The target is a PilZ domain-containing protein from Thiotrichaceae: MDDTQQAQHKHSRGDGNPASLSMAIAEKSALHASYMPFIKDGALFVPTTERFGLHDEVVLHLRLVEDGKKLLIPGRVVWISPGIGQRGTSPGVGLQFTGEHRFRVKQFIEEMLGELLKQPTANPAY

The starting antibody Fv, with its heavy chain (HC) and light chain (LC) each numbered sequentially: VH: QVQLVQSGAEVKKPGASVKVSCKASGYTFTKHQIHWVRQAPGQGLEWMGRIYPESGDTKYAPRLQDRVTMTRDTSTSTVYMELSSLRSEDTAVYYCARFGLLGDDDYWGQGTTVTVSS VL: DVVMTQSPLSLPVTLGQPASISCKSSQSLPELLGDIFLHWFQQRPGQSPRRLIYKISNRDSGVPDRFSGSGSGTDFTLKISRVEAEDVGVYYCMQDTQYPWTFGQGTRLEIK

Predicted structure:
Amino acid sequence: MDDTQQAQHKHSRGDGNPASLSMAIAEKSALHASYMPFIKDGALFVPTTERFGLHDEVVLHLRLVEDGKKLLIPGRVVWISPGIGQRGTSPGVGLQFTGEHRFRVKQFIEEMLGELLKQPTANPAY
Amino acid sequence: QVQLVQSGAEVKKPGASVKVSCKASGYTFTKHQIHWVRQAPGQGLEWMGRIYPESGDTKYAPRLQDRVTMTRDTSTSTVYMELSSLRSEDTAVYYCARFGLLGDDDYWGQGTTVTVSS
Amino acid sequence: DVVMTQSPLSLPVTLGQPASISCKSSQSLPELLGDIFLHWFQQRPGQSPRRLIYKISNRDSGVPDRFSGSGSGTDFTLKISRVEAEDVGVYYCMQDTQYPWTFGQGTRLEIK
């Protein structure tokens, strides 16, 4: 049931360039499942098999399929899920929103989710 | 119903400071940024800065950043804007406001008149 | 800082006629979250400002459909298809894609 979310690691070569990940979200319920409101400034869980360290800086290339929007979201790794075998959850990382507009990113996601924010997610990656 | 209620008018001398309050109600105070916008008599609107109440994080207009301080008290759902080293050109109506991004309406305080004169 | 320039600054209009207000930015507004964050505000005499249009063309709740917004690049327009007496006031464009947020100088709309 989590197959609508895929992440691809895109690693820029050169000093000072943060790593990148890609993720497609097909519908609002998938966004809700990925959103981590309990993380300071908000975060998204991004499925990936690429290995990251805590505090790694990553730019998320987020595609909202239903809206046809592509967003660049600066983030930092603050969570690394356990590997294969954990209750059927996919490997991945939690990216805390960073950058100048992080509160606008948080507001954008929460307005998109609306009333769904009051409901617990059915698929906590943790 | 969302409301932003500001403190009353102030008369100050040049060189003094003023602190204007903005009490929020009708929504979760910590989930929305509060902005301050001022308007000199007969003039347009000037954005002064914003505060994010959950963390207290602030961003100020560069023209004012040496003189403006924004704070909040989450226990009373109130934000404050303090402007120091007042000049006569700081005479204005000061508004607090909350803005939505995707169709949530904006909400404005009633305005607080600050008059700076010798 | 992005400078927002409005024209005209004074706009007398005959009741029932259309009105058009121009807003030009000193540079192209970059997308933020996939959109251009250019907004229009109305301030009626003696009142706080109120947003009418957000993200170029979306009307806020309770805004009559005689108000419309358009534009791209550096050129943006607010139109009122038929001006009514309650439309008297000052209209501001504003960008909030980049800090600091900046308003245009305002356009005073009056009934002739």

Every structure and binding outcome here is computed rather than measured.

## Mutant 1

HC Gly100 grazes target Gln107 and Glu111. HC Leu101 rests against target Arg104, Gln107 and Phe108 and makes a backbone hydrogen bond to Glu111, while LC Leu32 meets target His101. HC glycine 100 to threonine, HC leucine 101 to proline and LC leucine 32 to phenylalanine: keep or toss?

Toss; predicted binding worsens sharply, and no reliable pose emerges. Proline may disrupt the loop's backbone bonding, but the edits cannot be judged separately.

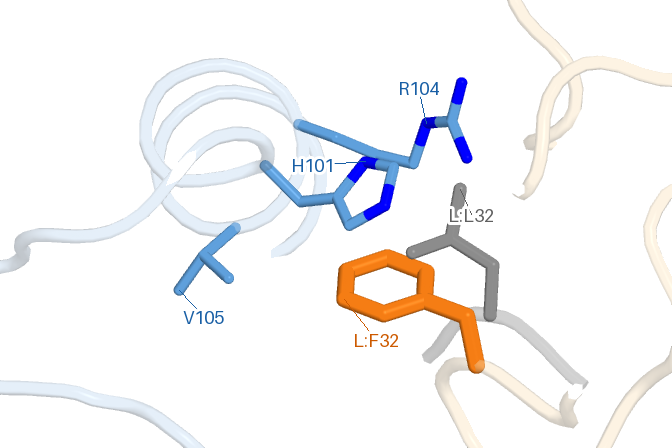
LC leucine 32 to phenylalanine, with the old side chain gray, the new one orange, and target His101, Arg104 and Val105 blue. Dashes in these pictures mark polar contacts in a single prediction; only those that persist from model to model count as bonds in the text.

## Mutant 2

HC His32 has no stable contact with the target. Could HC histidine 32 to tyrosine weaken the interaction?

Unlikely; predicted binding stays similar. The larger ring reaches target Gln107 to little effect, and the starting design remains the running best.

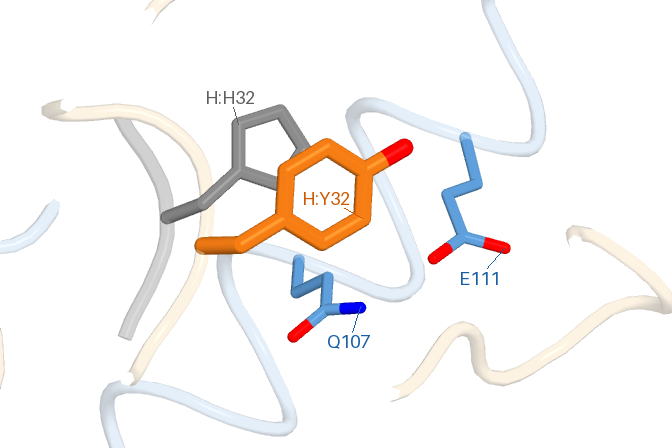
HC histidine 32 to tyrosine, with target Gln107 and Glu111.

## Mutant 3

HC Leu102, in CDR-H3, lies against target Phe108, Glu111 and Met112, with a backbone hydrogen bond to Glu111. How would you describe the impact of HC leucine 102 to valine on binding?

Positive, by prediction, making this the running best. Valine keeps those contacts, and HC Asp104 now leans on target Glu111. A shorter hydrophobic side chain may let the loop sit more snugly.

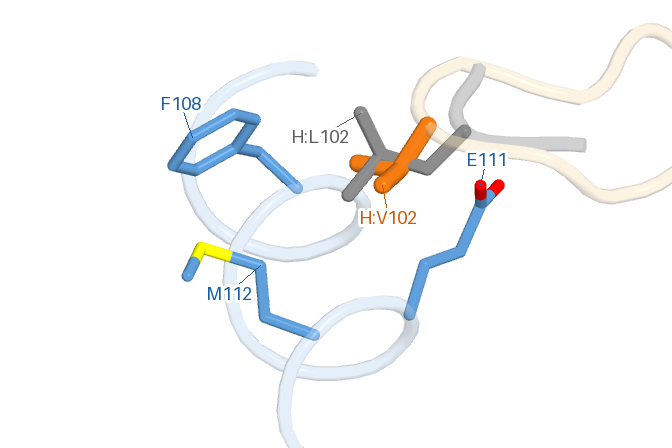
HC leucine 102 to valine, with target Phe108, Glu111 and Met112.

## Mutant 4

LC Asp35, in CDR-L1, forms a salt bridge with target Lys69. LC aspartate 35 to lysine: keep or toss?

Toss; computed binding is far worse, with no dependable pose. The charge reversal probably turns attraction into repulsion.

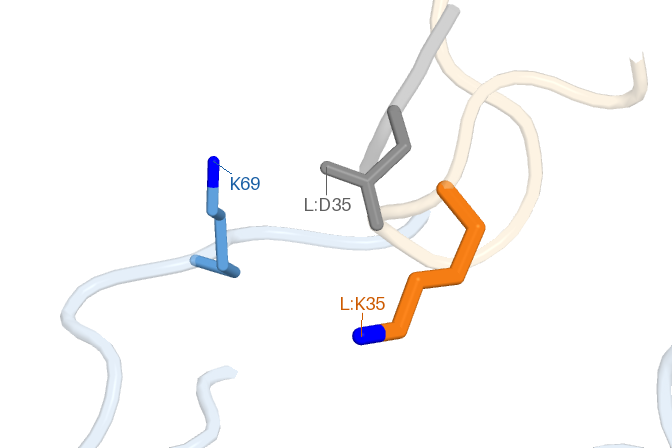
LC aspartate 35 to lysine, with target Lys69.

## Mutant 5

LC Asp96, in CDR-L3, holds target Arg104 through a salt bridge and a backbone hydrogen bond. Could LC aspartate 96 to serine weaken the interaction?

Unlikely; it is expected to stay similar. Serine keeps the backbone bond and replaces the bridge with a hydrogen bond, while LC Leu32 gains contact with target Arg104. These may offset the lost charge. The running best retains aspartate.

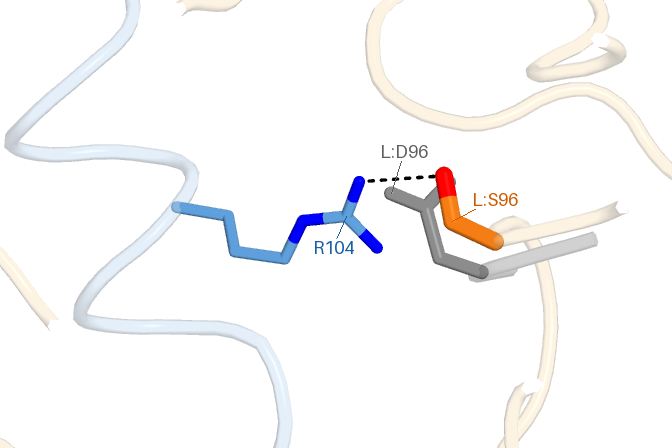
LC aspartate 96 to serine, with target Arg104.

## Mutant 6

HC Phe99 makes a backbone hydrogen bond to target Gln107. What impact would you expect from HC phenylalanine 99 to histidine?

Negative, the prediction says. Histidine has no lasting target contact, HC Leu101 and Val102 lose their backbone bonds to target Glu111, and HC Asp105 comes near that like charge. The phenyl ring may support the shape of CDR-H3.

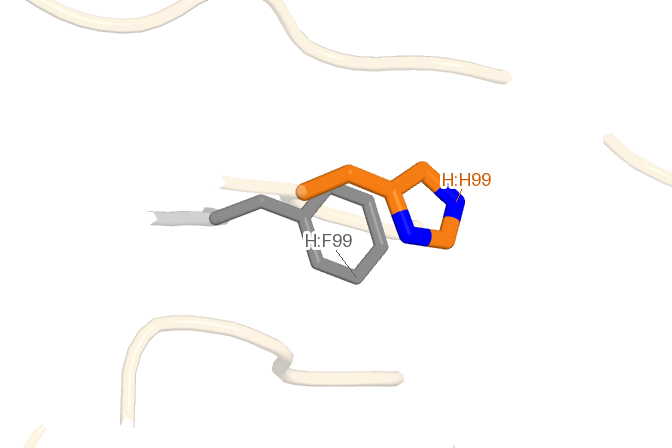
HC phenylalanine 99 to histidine, with no target residue near enough to draw.

## Mutant 7

LC Asp96 still has its salt bridge and backbone bond to target Arg104. LC aspartate 96 to glycine: keep or toss?

Toss; modelled binding worsens. The backbone bond survives and LC Leu32 again reaches target Arg104, but the bridge goes, as does HC Asp104's contact with target Glu111. Comparison with serine suggests that a polar side chain helps here, though glycine may also loosen the loop.

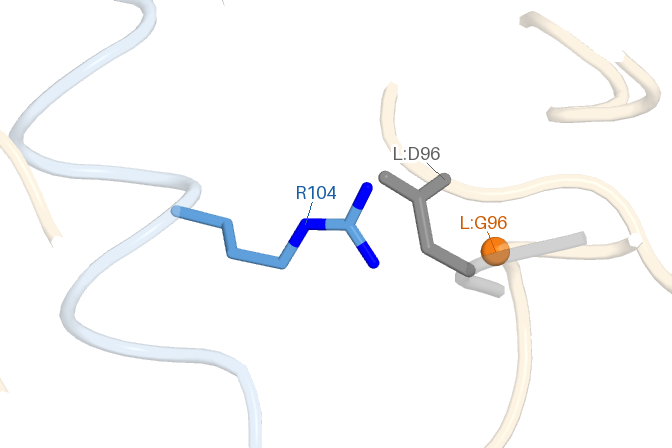
LC aspartate 96 to glycine, with target Arg104.

## Mutant 8

HC His32 brushes target Gln107, HC Gln33 rests on target Phe103, and HC Gly100 grazes target Gln107 and Glu111. Could combining HC histidine 32 to tyrosine, glutamine 33 to glutamate and glycine 100 to serine weaken the interaction?

Unlikely; it is predicted to strengthen it, and all three enter the running best. Tyrosine settles against target Gln107, while the other two positions keep their contacts. Since tyrosine alone was neutral earlier, the contacts do not explain the gain.

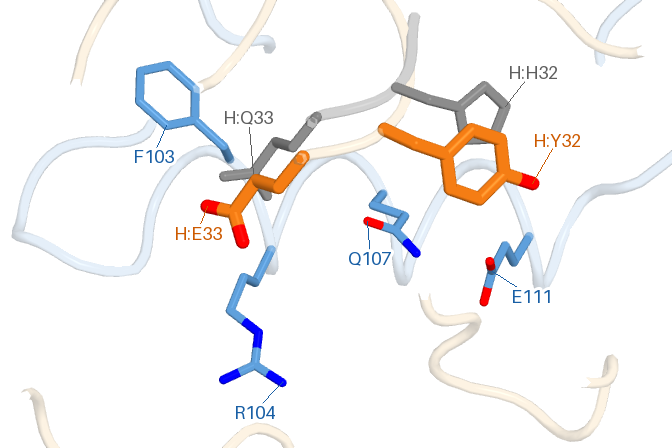
HC glutamine 33 to glutamate and histidine 32 to tyrosine, with target Phe103, Arg104, Gln107 and Glu111.

## Mutant 9

HC Ser100 only skims target Gln107 and Glu111. How would you describe the impact of HC serine 100 to arginine?

Negligible, as computed, so serine stays. Arginine lies against target Glu111 and forms a salt bridge, but the cost of ordering and desolvating its long side chain may cancel the benefit.

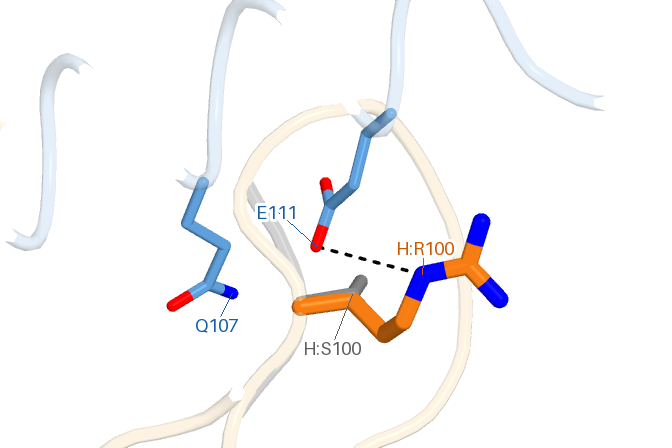
HC serine 100 to arginine, with target Gln107 and Glu111.

## Mutant 10

HC Tyr52 touches target Phe103, HC Val102 meets target Phe108 and Glu111, and LC Leu33 sits against target Val105 and Phe108. HC tyrosine 52 to phenylalanine, HC valine 102 to leucine and LC leucine 33 to phenylalanine: keep or toss?

Toss; predicted binding worsens despite broader contact. HC Phe52 adds target Lys106, HC Leu102 adds target Met112, and LC Phe33 adds target Leu71 and Arg104. Undoing the helpful valine plausibly contributes, although the other edits may too.

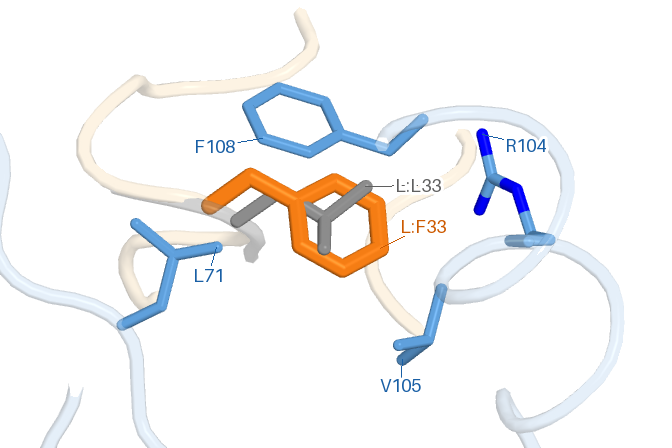
LC leucine 33 to phenylalanine, with target Leu71, Arg104, Val105 and Phe108.

## Mutant 11

LC Leu33 covers target Val105 and Phe108, and LC Tyr99 lies along target Glu100 and His101. Could LC leucine 33 to glutamate with LC tyrosine 99 to valine weaken the interaction?

Yes, it is predicted to weaken it greatly. The pose shifts, leaving glutamate just brushing target Leu72 and valine just brushing target Glu100. CDR-H3 loses backbone bonds to target Gln107 and Glu111. A charge on a hydrophobic patch and the loss of an aromatic ring could both be responsible.

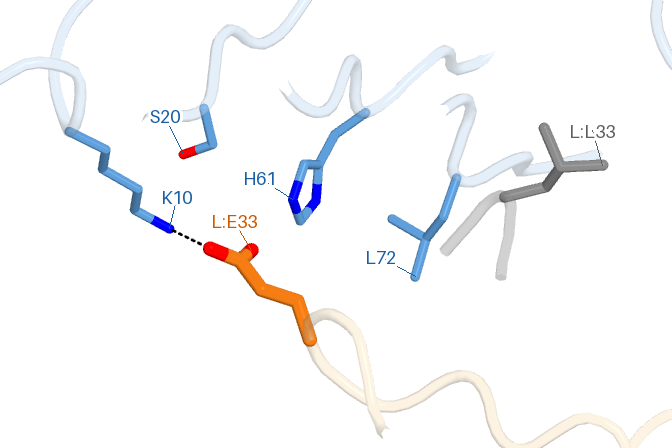
LC leucine 33 to glutamate, with the old binder overlaid on the new pose, near target Lys10, Ser20, His61 and Leu72.

## Mutant 12

HC Glu54 pairs with target Lys106, HC Ser100 skims target Gln107 and Glu111, and LC Asp96 pairs with target Arg104. What impact would you expect from HC glutamate 54 to tyrosine, HC serine 100 to threonine and LC aspartate 96 to asparagine?

Strongly negative, by prediction. Tyrosine finds no steady partner, threonine remains marginal, and asparagine hydrogen-bonds to target Arg104. Losing both salt bridges is a plausible cause, though no edit is isolated.

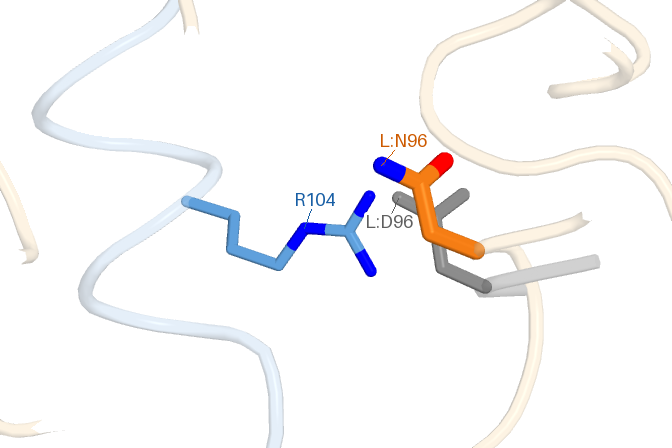
LC aspartate 96 to asparagine, with target Arg104.

## Mutant 13

HC Tyr52 rests on target Phe103, while HC Leu101 nestles among target Arg104, Gln107 and Phe108 and bonds to Glu111. HC tyrosine 52 to phenylalanine and HC leucine 101 to glycine: keep or toss?

Toss; modelled binding falls steeply. Phenylalanine still meets target Phe103, but glycine disengages, and HC Phe99 and Val102 lose their backbone bonds to the target. This suggests that leucine anchors the loop, although its removal is not tested alone.

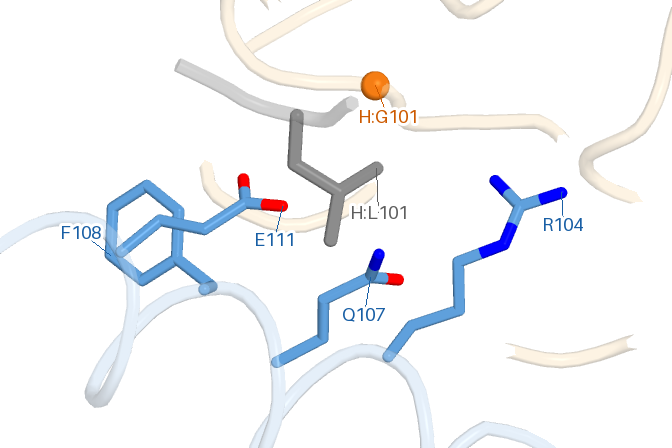
HC leucine 101 to glycine, with target Arg104, Gln107, Phe108 and Glu111.

## Mutant 14

HC Lys31 forms a salt bridge with target Glu110, and LC Trp101 grazes target Arg104. Could HC lysine 31 to arginine with LC tryptophan 101 to leucine weaken the interaction?

Unlikely; predicted binding strengthens, and both join the running best. Arginine keeps the bridge and adds packing against target Glu110, while leucine still only grazes target Arg104. HC Glu33 leaves target Phe103 for a salt bridge with Arg104, perhaps using room freed by tryptophan. Either edit could drive the gain.

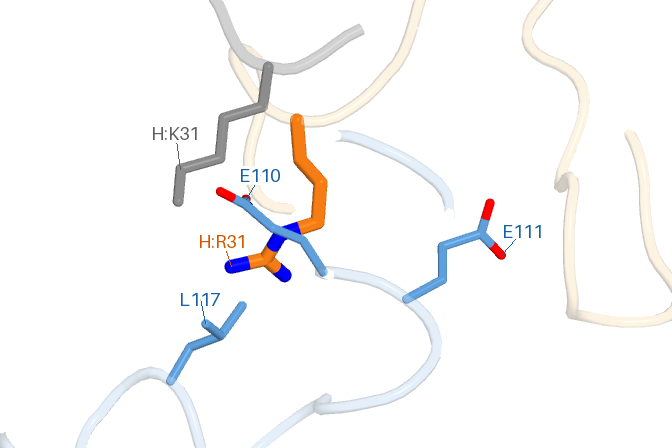
HC lysine 31 to arginine, with target Glu110, Glu111 and Leu117.

## Mutant 15

HC Ser100 remains in faint contact with target Gln107 and Glu111. How would you describe the impact of HC serine 100 to tyrosine?

Negative, as modelled. The ring presses on target Glu111, but HC Gly103 loses its backbone bond to that residue, suggesting that the rigid bulk displaces the loop.

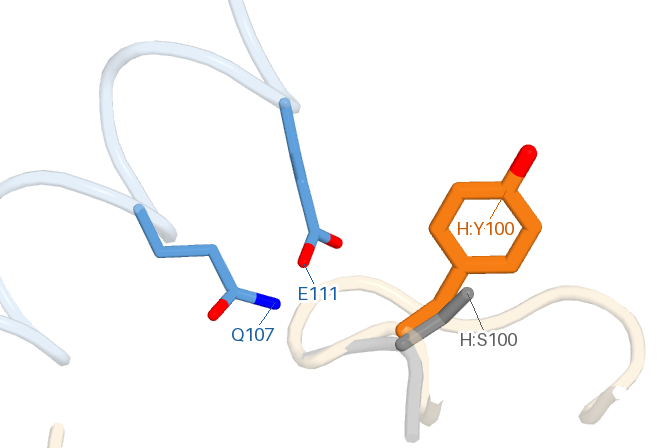
HC serine 100 to tyrosine, with target Gln107 and Glu111.

## What the predictions favor

The overall best is mutant 14, predicted to bind far better than the start, with a confidently modelled interface. It carries HC Arg31, Tyr32, Glu33, Ser100 and Val102, plus LC Leu101: VH: QVQLVQSGAEVKKPGASVKVSCKASGYTFTRYEIHWVRQAPGQGLEWMGRIYPESGDTKYAPRLQDRVTMTRDTSTSTVYMELSSLRSEDTAVYYCARFSLVGDDDYWGQGTTVTVSS VL: DVVMTQSPLSLPVTLGQPASISCKSSQSLPELLGDIFLHWFQQRPGQSPRRLIYKISNRDSGVPDRFSGSGSGTDFTLKISRVEAEDVGVYYCMQDTQYPLTFGQGTRLEIK

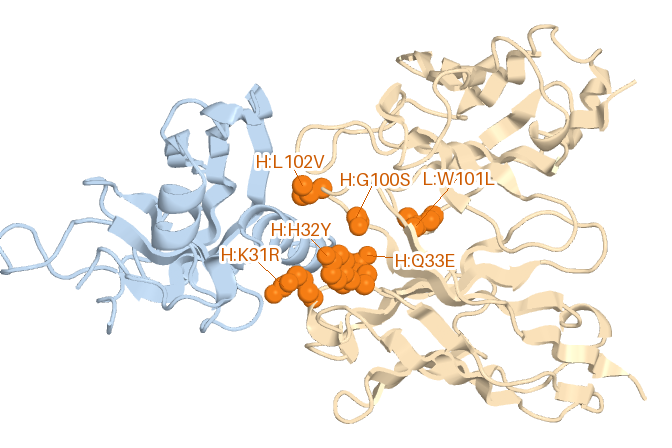
The final complex, with the target pale blue, the binder pale orange, and side chains that differ from the start as orange spheres.

The predictions favor aliphatic side chains at HC 101, HC 102 and LC 33, gathered around Phe108 on the target's helix, with valine preferred to leucine at HC 102. They also favor a CDR-H3 shape that preserves backbone bonds to target Gln107 and Glu111, apparently supported by HC Phe99. HC 100 accepts small serine or flexible arginine better than tyrosine.

Around this core, they favor complementary charges: LC Asp35 with target Lys69, HC Glu54 with target Lys106, HC Arg31 with target Glu110, and HC Glu33 and LC Asp96 with target Arg104. Serine can stand in at LC 96.

They disfavor lysine at LC 35, glycine at LC 96 and histidine at HC 99. Combined edits also caution against proline or glycine at HC 101, threonine at HC 100, glutamate at LC 33, and removing the HC 54 and LC 96 acids together.